Substitutions in an antibody Fv directed at a staphylococcal SprT-like protein

The binder covers a largely helical surface of the SprT-like protein from Staphylococcus, where hydrophobic side chains lie among histidines and charged residues. The target sequence may represent a single domain. All structures and binding changes described here are computed predictions, not experimental observations.

Target: MNNQELQKLTESIAMNDFNQPFQHRVFFNKRLRTTGGRYMLESHHIEINPKQYETYGKQALIDIIKHELCHYFLHIEGKGYQHKD

Starting Fv: VH: DVQLQESGPSLVKPSQTLSLTCSVTGDSSRKGIWSWIRKFPGNRLEYMGYVLSRSFASYNPSLKSRISITRDTSKNQYYLDLNSVTTEDTATYYCANLTLSYWGQGTLVTVSA VL: DIVLTQSPATLSVTPGNSVSLSCRASQSISNYLHWYQQKSHESPRLLIKAASTLESGIPSRFSGSGSGTDFTLSINSVETEDFGMYFCQQFKSILLTFGGGTKLEIK

This is the structural model for those sequences.
């Protein structure tokens, strides 16, 4: 799975499970060692550890994406952005 | 608007499982991610966790071995189970959305022999 | 965990006077802090978002300031309906945490 496929998967999960668009970037970061993913507060982007997908499969990746999207939407709503633009 | 209502027993015996239901209604009830929070005697608030889907929930690490948060999408209901309770679990329990901008009315649960 | 310390624990004030409530974080949380009010027998009500943004429907006598570790909720000309508990809450971490609260009471 490449970054373009990851972006589309994340956007799909945002609409299907959160009923909100993901409007920022997601990509794999090979430098992540112990964490499965992280949400970057300043840039609003999400980074995913590719080892999680490679080792544990697609469902593990989807669960990590869901977790980071919760943090993303918590931050977007908490900063006073509208639910939708 | 979203309305949240907690329900369940007001008295639970030590070592039993505390089980509560959050019923969610209103225009946004199908879209949200719903959380549980409790307020102890003495006014301390503790975030307990949330549920996104049947297979995905996130919990406060201090409760992780005892807590389960689940959902029934057909009823738009969200459930809290807290195992092996003690008197220290006596609190008012609230459900709320992920960002804690909408809260239920709260339900007092007393853990007593 | 990010610990929030509120002070004072209790603040007595005569209606019409102004007050400030303090919240201090154990680490920098930038502006990722909310303020809530909770009156007796009511649920918490969101007052201030992201340190300084007034929530819709909240009177303009409420304001918030601060960033990093030190935050202040100010109430200009306290009214009798303002008495109750005030909590700060951080949302920098997805493990949300609350301050211990300040009780605002009539002097």
């Amino acid at each position: 799975m490449n970054n373009q496929e990851l972006q589309k998967l994340t956007e799909s999960i945002a609409m299907n499970d959160f009923n909100q668009p993901f409007q920022h970037r997601v990509f794999f970061n090979k430098r992540l060692r112990t964490t499965g993913g992280r949400y970057m507060l300043e840039s609003h982007h999400i980074e995913i550890n590719p080892k999680q997908y490679e080792t544990y499969g697609k469902q593990a990746l989807i669960d990590i994406i869901k977790h980071e999207l919760c943090h993303y939407f918590l931050h977007i709503e908490g900063k006073g952005y509208q639910h939708k633009d | 608007d979203v309305q949240l209502q907690e329900s369940g027993p007001s008295l639970v015996k030590p070592s039993q499982t505390l089980s509560l239901t959050c019923s969610v209604t209103g225009d946004s009830s199908r879209k949200g991610i719903w959380s549980w929070i409790r307020k102890f005697p003495g006014n301390r608030l503790e975030y307990m966790g949330y549920v996104l889907s049947r297979s995905f929930a996130s919990y406060n690490p201090s409760l992780k071995s005892r807590i389960s948060i689940t959902r029934d999408t057909s009823k738009n209901q969200y459930y809290l189970d807290l195992n092996s309770v003690t008197t220290e679990d006596t609190a008012t329990y609230y459900c709320a959305n992920l960002t804690l901008s909408y809260w239920g009315q709260g339900t007092l649960v007393t853990v007593s022999a | 965990d990010i610990v929030l310390t509120q002070s004072p624990a209790t603040l007595s004030v005569t209606p019409g006077n102004s007050v400030s409530l303090s919240c201090r974080a154990s680490q920098s949380i930038s502006n990722y802090l909310h303020w809530y009010q909770q009156k007796s027998h009511e649920s918490p009500r969101l007052l201030i978002k992201a340190a300084s943004t007034l929530e819709s429907g909240i009177p303009s006598r409420f304001s918030g300031s601060g960033s990093g570790t030190d935050f202040t909720l100010s109430i200009n000309s306290v009214e009798t309906e303002d008495f109750g508990m005030y909590f700060c809450q951080q949302f920098k971490s997805i493990l949300l945490t609350f301050g211990g609260g300040t009780k605002l009471e009539i002097k």

Each chain is numbered sequentially, without an antibody numbering scheme. Binder residues are marked heavy or light. Each round is compared with the reference, the best design up to that point.

The light Ser93→Val variant, modelled in complex with the target, is seemingly no different as a binder. This CDR-L3 serine only grazes target Leu74, and valine makes no lasting contact, so the side chain appears to contribute little. The starting design remains the reference.

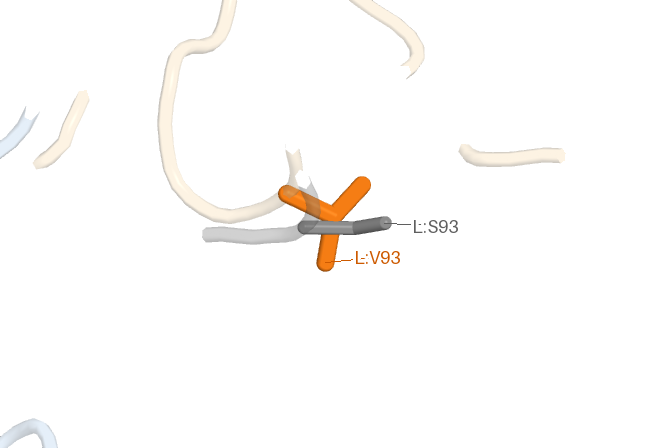
Light Ser93→Val, with the old side chain gray and the new one orange; target residues, blue in these close-ups, are too distant to appear here. Dashes in these pictures mark polar contacts in a single prediction; the description keeps to bonds found in a majority of the models.

The verdict on light Phe91→Ile is sharply reduced predicted binding. The CDR-L3 phenylalanine rests against target Leu74, His75 and Gly78, whereas the variant cannot be placed reliably on the target. A flat ring probably covers this stretch of helix better than a smaller, branched side chain. Phenylalanine stays.

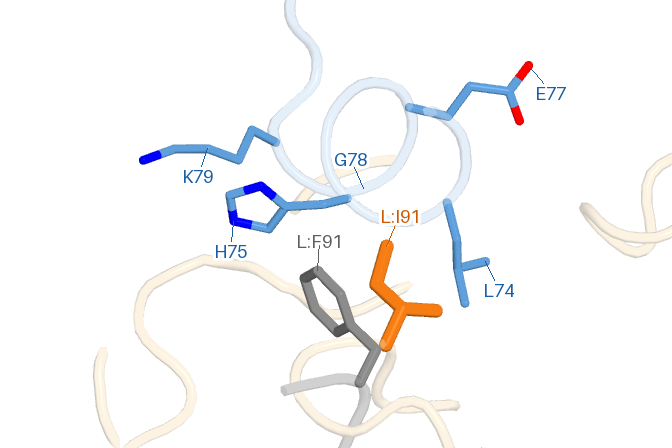
Light Phe91→Ile beside target Leu74, His75, Glu77, Gly78 and Lys79.

Following heavy Tyr50→Phe/light Tyr32→Gly, the modelled complex is about equally stable. Heavy Phe50 keeps the tyrosine's contact with target Cys70, suggesting that the hydroxyl is dispensable. Light Gly32 gives up packing against target Leu41, His75 and Lys79, while light Leu96 gains contact with target Leu74. The contacts do not clearly explain why losing a whole ring costs so little. Neither substitution is kept.

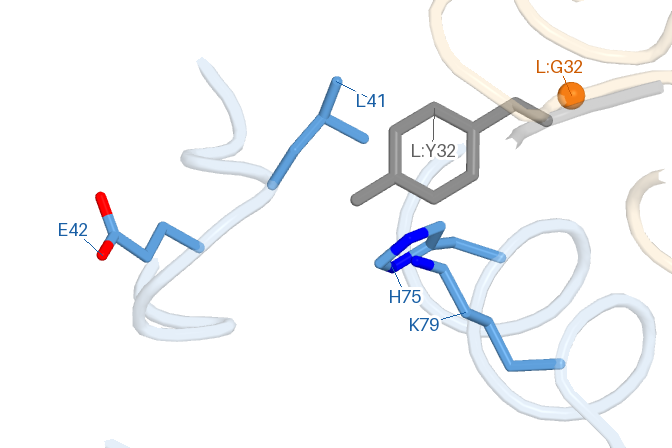
Light Tyr32→Gly beside target Leu41, Glu42, His75 and Lys79.

In this binder, heavy Tyr50→Thr/light His34→Asn/light Ile94→Trp does not appreciably alter predicted binding. The smaller heavy Thr50 and light Asn34 lose touch with target Cys70 and Gly78, respectively. Light Trp94 meets only target His67, where isoleucine also reaches Cys70 and His71. New packing of heavy Leu52 on target Cys70 and heavy Leu98 on target Phe73 may compensate. The reference is unchanged.

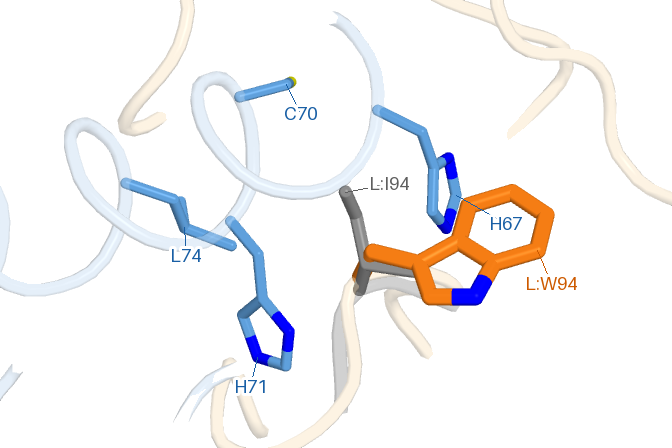
Light Ile94→Trp beside target His67, Cys70, His71 and Leu74.

For heavy Ser53→Thr/light Ser93→Gln/light Ile94→Thr, computed binding stays close to that of the reference. Heavy position 53 exchanges a glancing contact with target Lys66 for packing against Asp17. Light Gln93, like serine, only brushes target Leu74, and the shorter light Thr94 retains just His71 of its target contacts. A small gain may offset a small loss, and the set is not adopted.

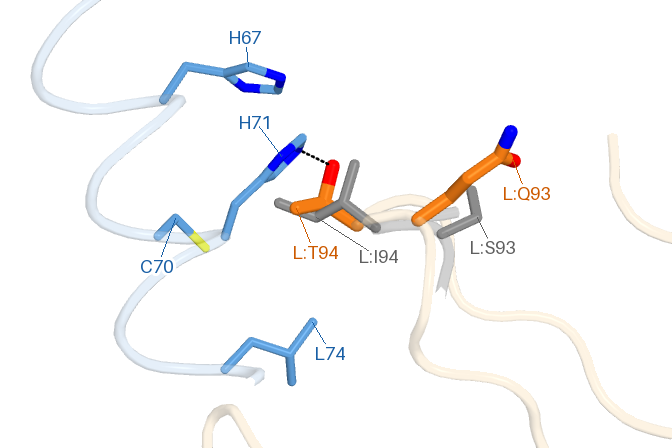
Light Ile94→Thr/light Ser93→Gln beside target His67, Cys70, His71 and Leu74.

When light Tyr32→Phe/light Lys92→Pro/light Leu96→Phe is introduced, predicted binding is greatly weakened. No dependable binding geometry emerges, and the variant is dropped. In the reference, light Lys92 lies against target Leu41 and hydrogen-bonds through its backbone to target His71, an arrangement that proline could distort. Phenylalanine at light 96, where leucine skims target Leu74, could also crowd the interface. Light 32 seems a less likely cause, given the earlier glycine variant, but no substitution is isolated.

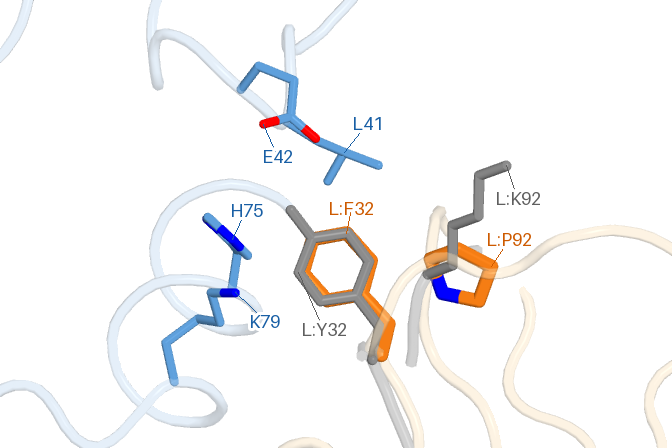
Light Tyr32→Phe/light Lys92→Pro, laid onto the reference pose, beside target Leu41, Glu42, His75 and Lys79.

The heavy Ile33→Val variant, modelled with the target, is seemingly a much stronger binder. Both residues pack against target Phe18, but with valine, heavy Lys31 hydrogen-bonds to the backbone of target Met15, and heavy Gly32 forms a backbone-to-backbone hydrogen bond with target Asp17. Heavy Leu98 also reaches target Phe73. Trimming one carbon plausibly lets CDR-H1 fit more closely while preserving the hydrophobic contact. This variant becomes the reference.

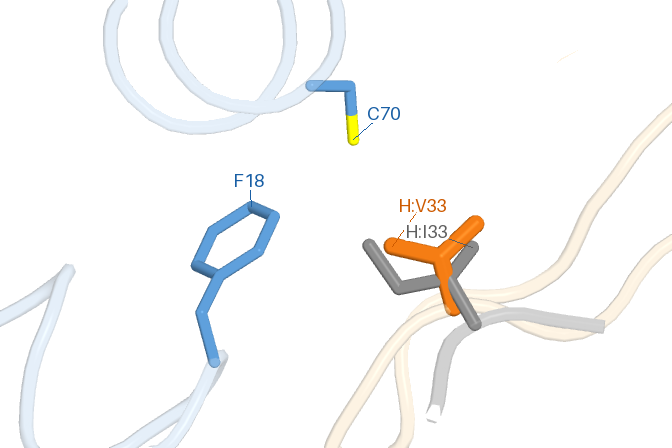
Heavy Ile33→Val beside target Phe18 and Cys70.

The verdict on heavy Val33→Met/heavy Leu52→Phe/heavy Phe56→Tyr is a large loss of predicted binding. Heavy Met33 adds target Phe73 to its Phe18 contact, while heavy Phe52 keeps target Phe18 but trades Asp17 and Lys66 for Cys70. Heavy Phe56 sits against target Asp63, Lys66 and His67, whereas tyrosine only skims this helix. Both new CDR-H1 hydrogen bonds disappear, and added contacts from heavy Lys31 to target Gln20 and heavy Ser53 to target Asp17 do not make up the loss. The combined bulk probably displaces the loops, and the set is discarded.

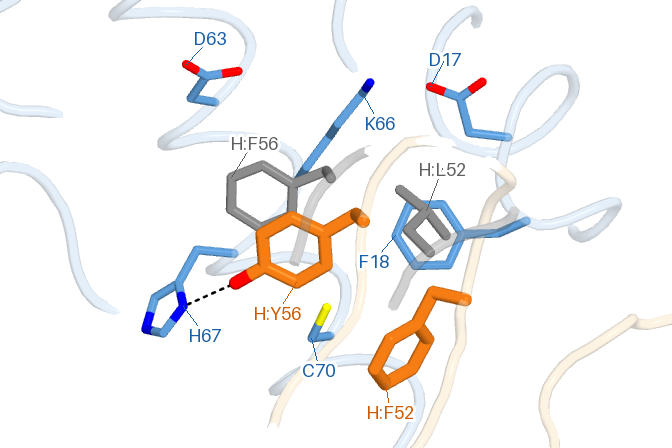
Heavy Leu52→Phe/heavy Phe56→Tyr beside target Asp17, Phe18, Asp63, Lys66, His67 and Cys70.

Following heavy Lys31→Ser/heavy Leu98→Trp, the modelled complex is far less stable. Serine loses the lysine's hydrogen bond to target Met15 and its packing against Asn16 and Asn19, presumably for lack of reach. In CDR-H3, tryptophan keeps target Leu74 and both packs against Cys70 and hydrogen-bonds to its backbone, but gives up Phe73. Light Leu96 also leaves target Leu74. Either substitution could be responsible, and neither is retained.

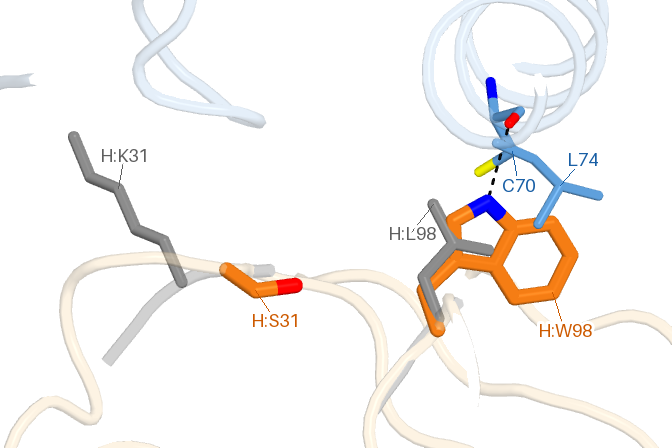
Heavy Lys31→Ser/heavy Leu98→Trp, with the old binder laid onto the new pose, near target Cys70 and Leu74.

In this binder, heavy Tyr50→Arg/heavy Thr99→Leu severely reduces predicted binding. The original residues contact target Cys70 and target Leu74 and Glu77, respectively, but the variant has no reliable pose. Arginine may bury a charge at an uncharged contact, or leucine may be too long for its space. The reference stands.

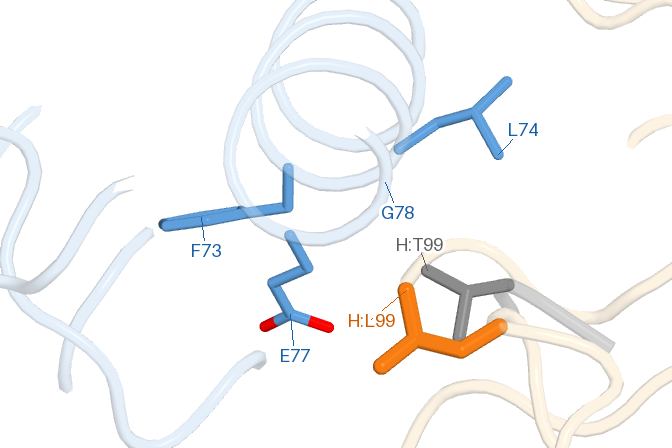
Heavy Thr99→Leu, laid onto the reference pose, beside target Phe73, Leu74, Glu77 and Gly78.

For heavy Leu52→Thr, computed binding deteriorates relative to the reference. Threonine still touches target Asp17 and Phe18, and adds a hydrogen bond to Asp17, but loses Lys66. Heavy Ser53 and Arg54 engage target Asn16, while heavy Lys31 lets go of it and the CDR-H1 hydrogen bonds to target Met15 and Asp17 are lost. The new polar contacts seem a poor exchange for the arrangement that leucine supports, so leucine stays.

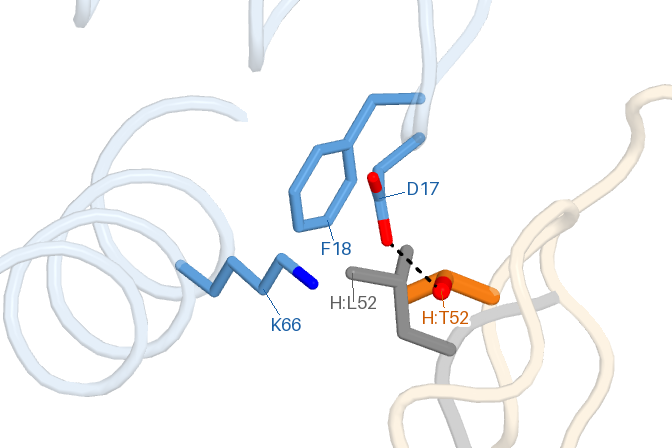
Heavy Leu52→Thr beside target Asp17, Phe18 and Lys66.

When heavy Val33→Thr is introduced, predicted binding is weakened. Threonine resembles valine in shape, yet makes only marginal contact with target Phe18 and Cys70, and the same CDR-H1 hydrogen bonds are lost. A hydroxyl apparently suits the aromatic neighbor less well than a methyl group does. Valine is retained.

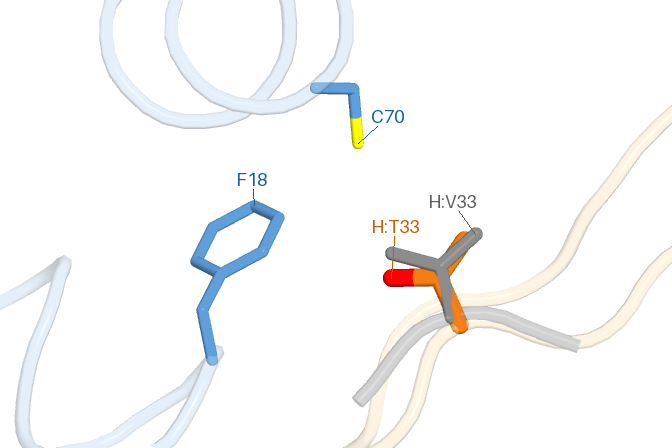
Heavy Val33→Thr beside target Phe18 and Cys70.

The light Lys49→Arg/light Ile94→Met variant, modelled with the target, is seemingly a stronger binder. The framework lysine merely brushes target Gly78 and Gly80, whereas arginine packs against Gly78 and hydrogen-bonds to the backbones of Glu77 and Gly78. Its guanidinium group is well suited to the exposed carbonyls at a helix end. Flexible light Met94 adds target His71 to the Cys70 and Leu74 contacts that isoleucine makes in the reference. Either may contribute, and both are carried forward.

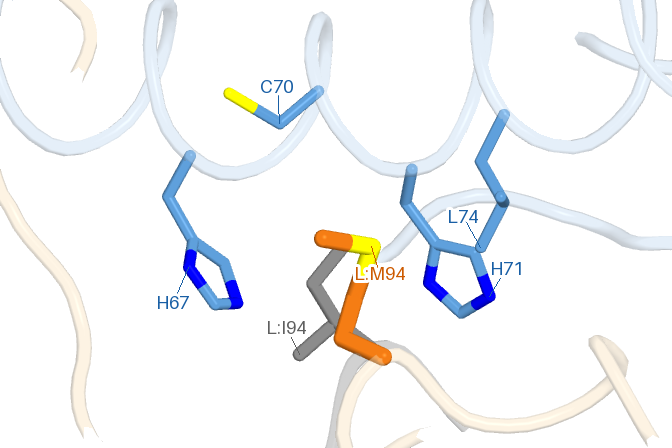
Light Ile94→Met beside target His67, Cys70, His71 and Leu74.

The verdict on heavy Ser58→Gly/heavy Thr99→Val/light Asn31→Lys is improved predicted binding. Heavy Thr99 now touches only target Glu77, while the similarly sized but nonpolar valine also packs against Leu74 and Gly78. Heavy 58 has no persistent target contact in either form, and light Lys31 loses the asparagine's hydrogen bond to target Lys79. Valine offers the most visible explanation, although it is not tested alone. All three enter the reference.

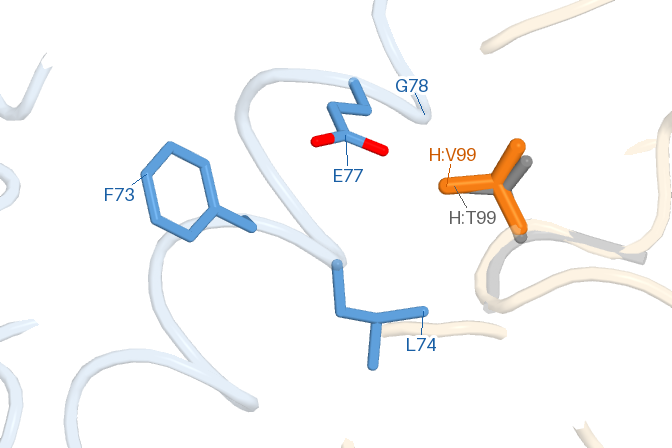
Heavy Thr99→Val beside target Phe73, Leu74, Glu77 and Gly78.

Following heavy Val33→Ile, the modelled complex is less stable. Isoleucine keeps target Phe18 and adds Cys70, but heavy Val99 loses target Leu74. The contacts affected differ from those in the earlier comparison of these residues, yet both results suggest that the extra carbon hinders a close overall fit. The reversion is not kept.

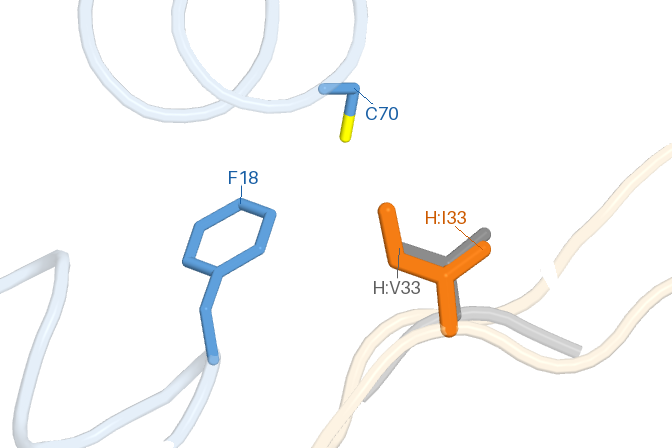
Heavy Val33→Ile beside target Phe18 and Cys70.

The best design carries heavy Ile33→Val/Ser58→Gly/Thr99→Val and light Asn31→Lys/Lys49→Arg/Ile94→Met. It is predicted to bind far better than the starting Fv, with a confidently modelled interface.

Final Fv: VH: DVQLQESGPSLVKPSQTLSLTCSVTGDSSRKGVWSWIRKFPGNRLEYMGYVLSRSFAGYNPSLKSRISITRDTSKNQYYLDLNSVTTEDTATYYCANLVLSYWGQGTLVTVSA VL: DIVLTQSPATLSVTPGNSVSLSCRASQSISKYLHWYQQKSHESPRLLIRAASTLESGIPSRFSGSGSGTDFTLSINSVETEDFGMYFCQQFKSMLLTFGGGTKLEIK

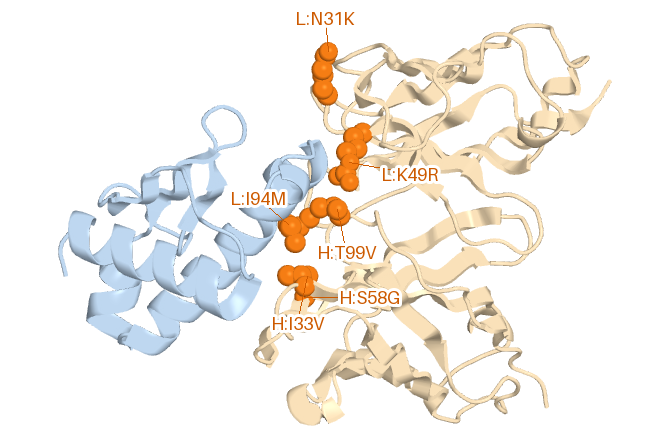
The final complex, with the target pale blue, the binder pale orange and side chains that differ from the start shown as orange spheres.

The predictions favor closely fitted hydrophobic side chains over target Phe18 and the helix from Cys70 to Gly78, with hydrogen bonds to the target backbone at either edge. The clearest single-position preferences are valine at heavy 33, leucine at heavy 52 and phenylalanine at light 91. Support from combined substitutions extends to long, polar heavy Lys31 and light Arg49 at the edges, aromatic heavy Phe56, and aliphatic heavy Leu98, heavy Val99 and light Met94. Light 32 and 93 appear more tolerant. The predictions disfavor a larger or polar residue at heavy 33, threonine at heavy 52 and isoleucine at light 91. Less certainly, they argue against extra bulk at heavy 52, 56, 98 and 99, arginine at heavy 50 and proline at light 92.